Designing a minibinder against a HicB-like antitoxin protein

The target is the HicB-like antitoxin of toxin-antitoxin system domain-containing protein from Candidatus Kuenenbacteria.

Target sequence: MPYNFTKQIRVIIEKDEDGIYIASVPSLSGCHTQAKTYEKVVERIQQAAGLYLEVMRDKDQLKHLLAKREPSFLAVEDLAIRI

Starting binder sequence: SEEEKLILDIMIDVLEEIVNEPPDDDVVEISPAAAQKQARSQFKFVKELWPKLGGNPEALKRAMRRIFLAQLGHYSEKSRRLLLNALKEIKAEQ

All structures and binding changes here are computational predictions, not measurements.

Q: Weaker or stronger: the binder with F to M at position 45, K to S at position 52 and R to I at position 66?

A: Weaker, by prediction, so the starting design remains the current lead. In it, binder F45 rests against target S29, Y52, V55 and M56, binder K52 meets target M56 and Q61, and binder R66 forms a salt bridge with target E54. The variant cannot be placed reliably on the target, so its contacts offer no explanation.

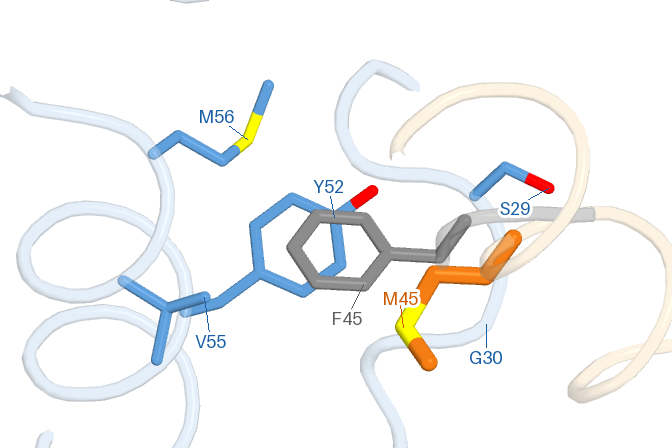
F to M at position 45 near target S29, Y52, V55 and M56, with the old side chain gray, the new one orange and target residues blue. Only one of the repeated predictions is pictured each time, with dashes for its possible hydrogen bonds; the description keeps to bonds found in a majority of the models.

Q: After A to L at position 34 and Y to L at position 75, does binding go down?

A: No, predicted binding goes up sharply. In binder helix 2, A34 has no lasting contact, whereas L34 reaches target I22. At loop position 75, leucine still lies against target Q34 but lacks tyrosine's hydrogen bond. The new hydrophobic pairing plausibly helps, though neither substitution is tested alone. Both carry forward in the current lead.

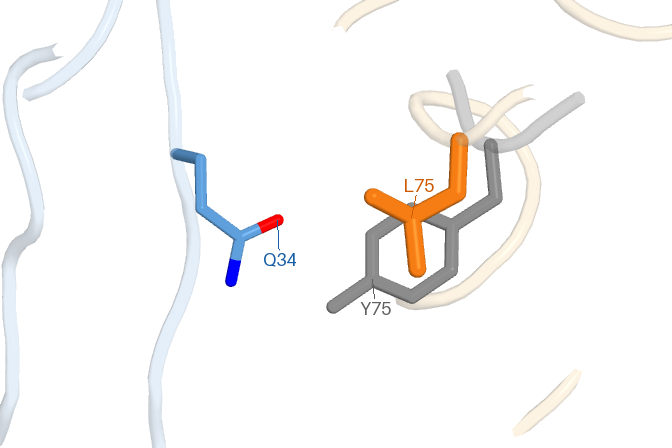
Y to L at position 75, beside target Q34.

Q: Does L to Y at position 83 damage binding?

A: It doesn't; modelled binding improves, and the substitution joins the current lead. L83, in binder helix 4, makes no consistent contact, and tyrosine only grazes target H32, which hardly explains the gain. The effect may be indirect: binder F45 regains contact with target V55, and binder H74 adds hydrogen bonds to target T33 and the Q34 backbone.

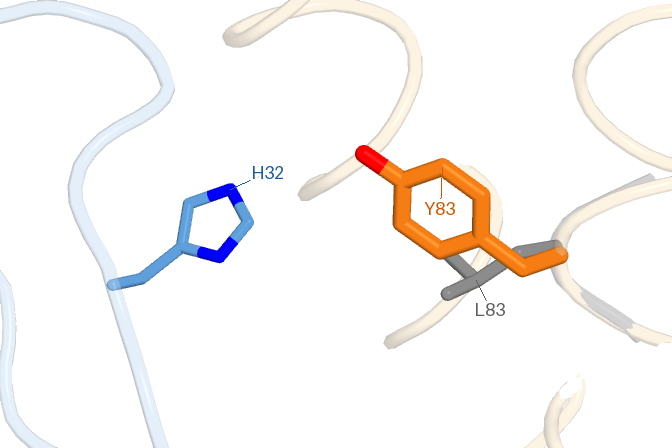
L to Y at position 83, beside target H32.

Q: Is it neutral for binding to combine F to S at position 45, L to I at position 49 and R to E at position 66?

A: No, it is predicted to be detrimental, and the current lead stands. Binder S45 hydrogen-bonds to target S29 and Y52 but lacks the ring's contact with target V55 and M56. Binder I49 keeps target M56 and loses V55. Glutamate at 66 gives up the salt bridge to target E54. Both reduced hydrophobic cover and the reversed charge could contribute.

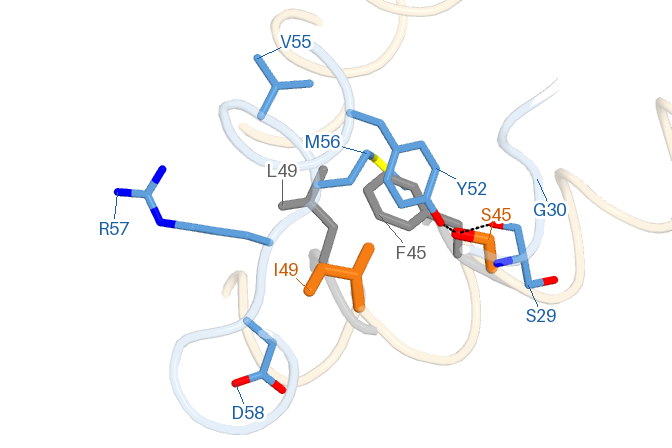
F to S at position 45 and L to I at position 49, near target S29, Y52, V55 and M56.

Q: Compared with the current lead, does a variant with D to E at position 25 and R to V at position 66 bind better?

A: No, computed binding declines, and neither is kept. Binder position 25 hydrogen-bonds to target R44 through its backbone with either side chain. In helix 3, valine retains arginine's contact with target L51 but cannot pair with target E54. That lost charge pair is the likelier cause, although it is not isolated.

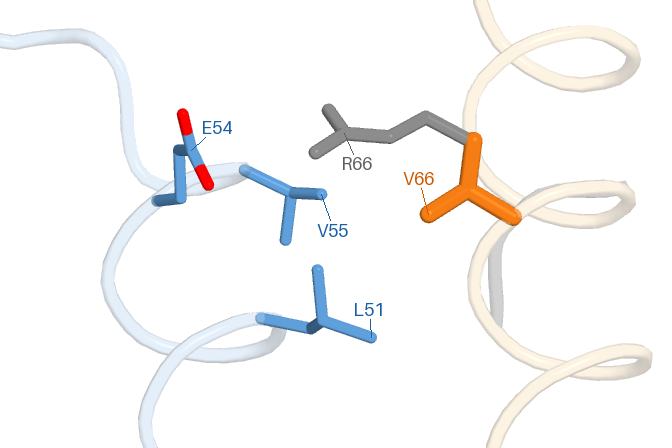
R to V at position 66, near target L51, E54 and V55.

Q: Claim: V to K at position 28, Q to F at position 42 and Q to V at position 71 make a better binder than the current lead. Agree or disagree?

A: Disagree; predicted binding is far worse, and the variant is dropped. Binder Q42 and Q71 both hydrogen-bond to target Y52, and Q71 also bonds to the backbone of target G30 and H32. Their nonpolar replacements touch target H32, but those side chains cannot make such bonds. Binder position 28 also shifts from target Q34 and A35 to I20. Losing the polar network probably matters.

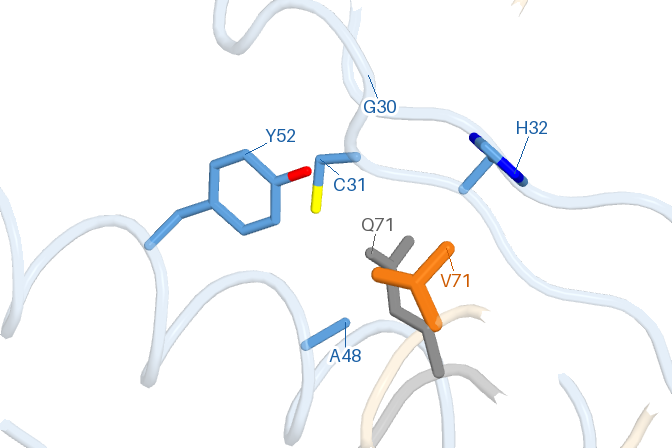
Q to V at position 71, near target G30, H32 and Y52.

Q: Weaker or stronger: the binder with F to E at position 45?

A: Weaker in the model, so F45 stays. Glutamate hydrogen-bonds to target S29 and touches target L28, G30 and Y52, but no longer reaches V55 and M56. This lone substitution suggests that added polar bonds do not repay the loss of a large hydrophobic group against the target's helix.

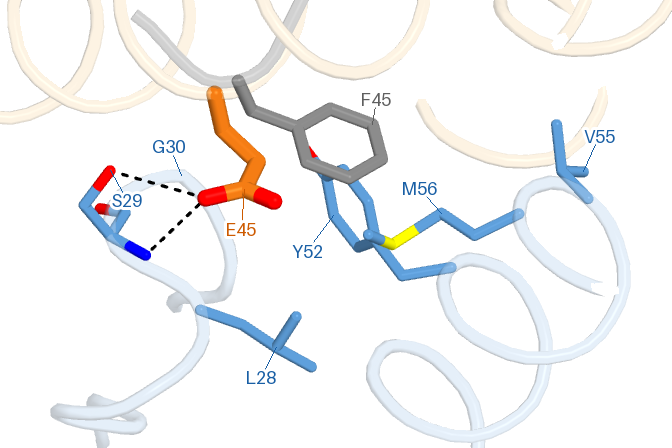
F to E at position 45, near target S29, Y52, V55 and M56.

Q: Does binding fall after I to T at position 30, Q to Y at position 38 and R to W at position 66?

A: Yes, it is predicted to fall, leaving the current lead unchanged. Threonine only brushes target Q34, where isoleucine sits closely. Binder Y38 lies against target I22, S24 and H32 but loses glutamine's hydrogen bonds to H32 and Q34. Tryptophan keeps contact with target L51 without the salt bridge to E54. Any of these losses could be responsible.

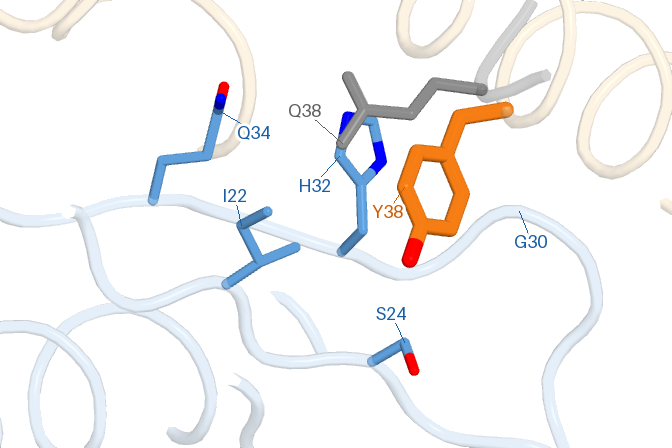
Q to Y at position 38, near target I22, S24, H32 and Q34.

Q: Is binding damaged by R to F at position 66, Q to N at position 71 and H to I at position 74?

A: It is; predicted binding suffers greatly, and none is kept. In the current lead, binder R66 pairs with target E54, binder Q71 hydrogen-bonds to target G30, H32 and Y52, and binder H74 to target T33 and Q34. Nonpolar replacements and a shorter amide may disrupt these bonds, but the variant's position on the target is too uncertain to tell.

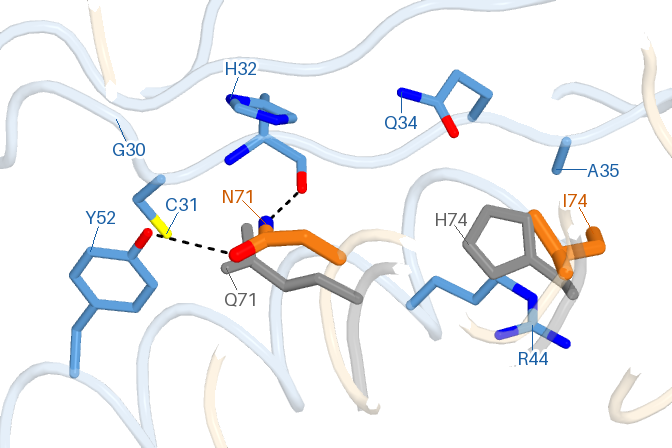
Q to N at position 71 and H to I at position 74, near target G30, H32, Q34, R44 and Y52.

Q: Are Q to T at position 38 and L to W at position 49 together a neutral change?

A: No, they are strongly detrimental to computed binding and are left behind. The shorter threonine touches target G30 and H32 without glutamine's hydrogen bonds to H32 and Q34. Tryptophan keeps leucine's contact with target M56 but not V55. Binder S41 also loses its bonds to the target G30 backbone, suggesting that helix 2 sits less well.

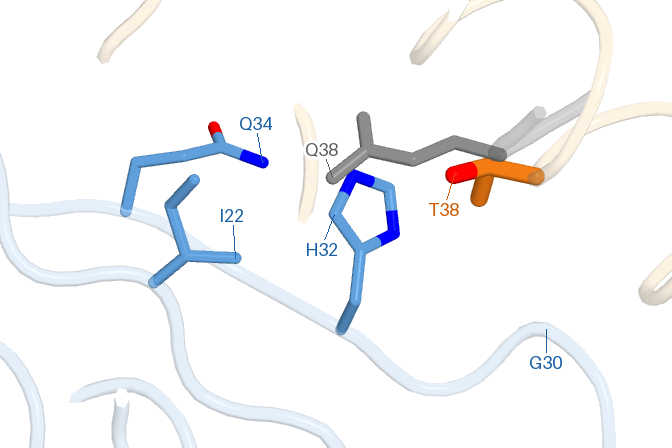
Q to T at position 38, near target G30, H32 and Q34.

Q: Against the current lead, does binding improve with D to E at position 26, E to R at position 48 and A to L at position 70?

A: Yes, predicted binding improves, and this variant becomes the current lead. Binder E48 only skims target M56, while arginine rests on it and hydrogen-bonds to target Q61. Leucine at 70 settles against target Q47 and L51, where alanine scarcely reaches L51. Binder K52 also gains a salt bridge to target D58, while position 26 loses its own to target K40. The gains seem to outweigh the losses, but individual shares are unknown.

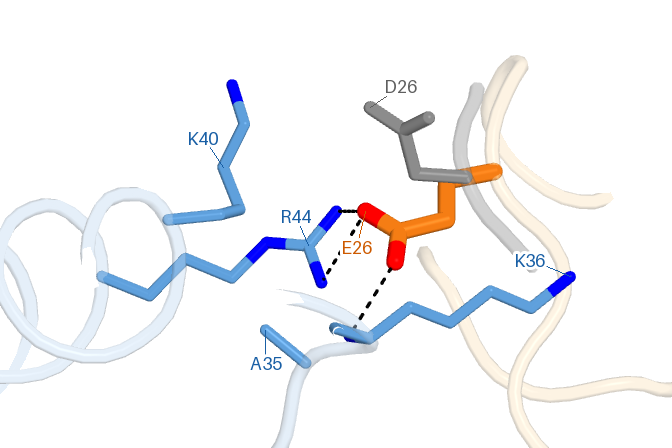
D to E at position 26, near target K36, K40 and R44.

Q: Claim: K to L at position 52 gives a better binder than the current lead. Agree or disagree?

A: Disagree; modelled binding is about equal, so lysine stays. Leucine keeps contact with target M56 and trades the salt bridge with target D58 for contact with Q61. Perhaps that bridge is worth little, or the new contact offsets it.

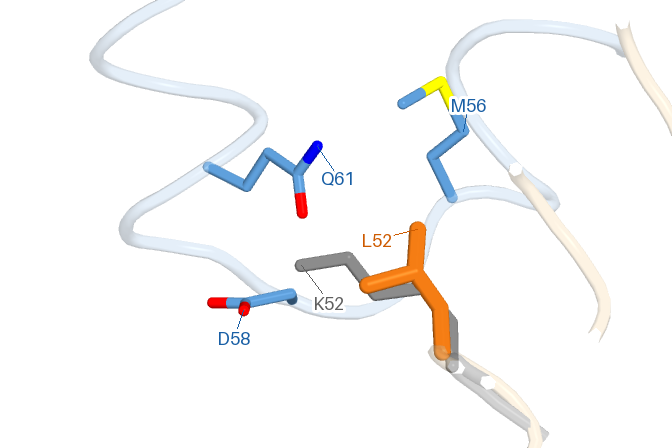
K to L at position 52, near target M56, D58 and Q61.

Q: Weaker or stronger: the binder with Q to L at position 71?

A: Weaker, the prediction says, and Q71 is retained. Leucine fits against target H32 and Y52, and its backbone bonds to target Q34. However, glutamine's hydrogen bonds to target Y52 and the G30 and H32 backbone are gone. The site appears to need an amide of glutamine's reach, consistent with the variants carrying valine or asparagine here.

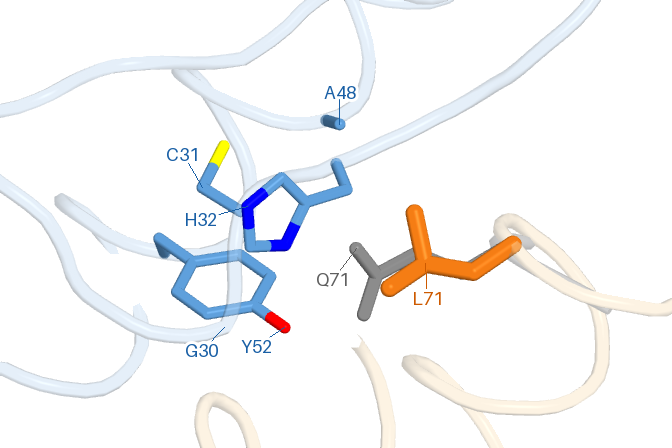
Q to L at position 71, near target G30, H32 and Y52.

Q: After Q to M at position 38, Q to N at position 42 and L to V at position 70, does binding go down?

A: Yes, computed binding goes down, and the current lead holds. Binder N42 preserves the hydrogen bond to target Y52, and binder V70 still meets target Q47 and L51, adding A48. Methionine touches target H32 and Q34 but loses glutamine's hydrogen bonds to them, making position 38 a plausible source of the decline.

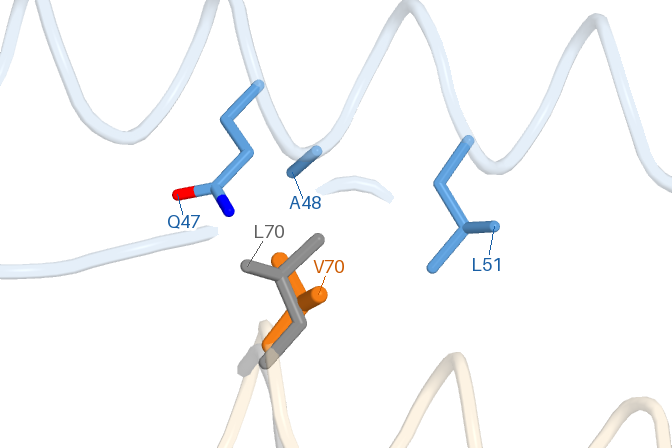
L to V at position 70, near target Q47, A48 and L51.

Q: Does Q to M at position 38 damage binding on its own?

A: It does; predicted binding suffers, so Q38 stays. The backbone hydrogen bond to target H32 survives, but the side-chain bond to target Q34 does not, and binder V28 and L75 also lose touch with that residue. Every replacement tried at 38 lacks this bond, suggesting that the amide matters.

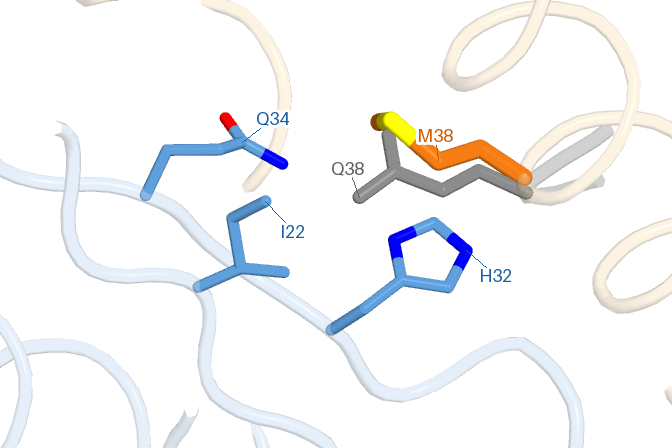
Q to M at position 38, near target I22, H32 and Q34.

Q: Is K to I at position 52 neutral as far as binding goes?

A: Yes, it is predicted to be neutral, and the current lead keeps lysine. Like leucine, isoleucine leans on target M56 and Q61 and gives up the salt bridge to target D58. A positive charge seems dispensable here.

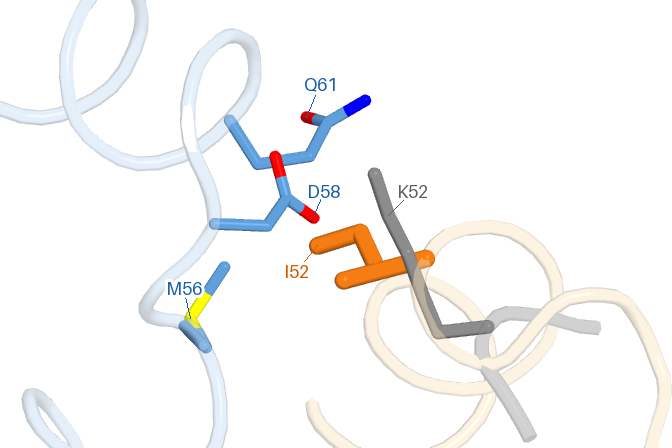
K to I at position 52, near target M56, D58 and Q61.

Q: Compared with the current lead, is binding improved by F to L at position 45 and I to V at position 67?

A: No, modelled binding declines steeply, and neither is adopted. Binder V67 keeps isoleucine's contacts with target L51 and Y52. Binder L45 still meets target Y52 but leaves V55 and M56 for L28, G30 and C31. Binder S41 and Q71 also lose bonding to the target G30 backbone. Removing the ring may unsettle its neighbours, though the smaller valine could contribute.

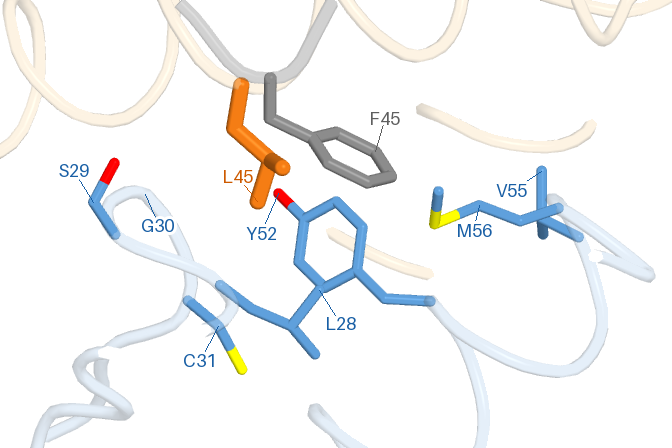
F to L at position 45, near target L28, G30, Y52, V55 and M56.

The best design overall is: SEEEKLILDIMIDVLEEIVNEPPDDEVVEISPALAQKQARSQFKFVKRLWPKLGGNPEALKRAMRRIFLLQLGHLSEKSRRLYLNALKEIKAEQ

It carries E26, L34, R48, L70, L75 and Y83, has a confidently modelled interface, and is predicted to bind far better than the starting design.

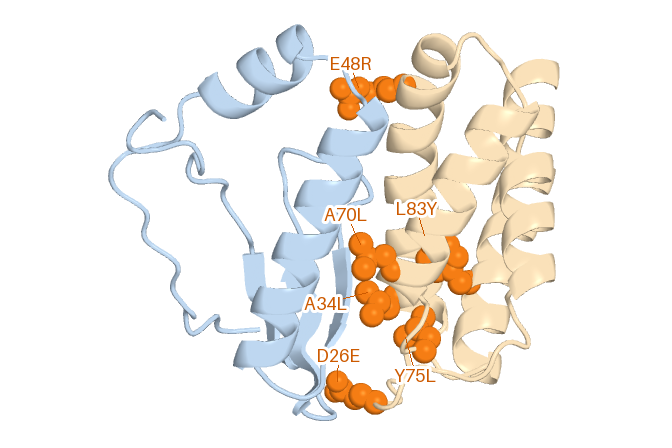
The final complex, with the target pale blue, the binder pale orange and side chains that differ from the start as orange spheres.

The predictions favor a binder that combines precise hydrogen bonding with hydrophobic cover. They favor glutamine at binder position 38, bonding to target Q34, and at 71, bonding to target Y52 and the G30 and H32 backbone, along with phenylalanine at 45 over target Y52, V55 and M56. Single substitutions support each choice. Binder S41, Q42 and H74 extend the polar network, and tyrosine is preferred to leucine at 83 despite little direct contact.

With less certainty, because they were changed in groups, the predictions favor leucine at binder position 34 against target I22, at 49 against target V55 and M56, and at 70 against target Q47 and L51. The same holds for arginine at 48 near target Q61 and at 66 opposite target E54. Binder position 52 accepts lysine, leucine or isoleucine. The changes to avoid, by prediction, are replacing the hydrogen-bonding glutamines with nonpolar side chains, putting a smaller or charged residue at 45, and probably removing the positive charge at 66.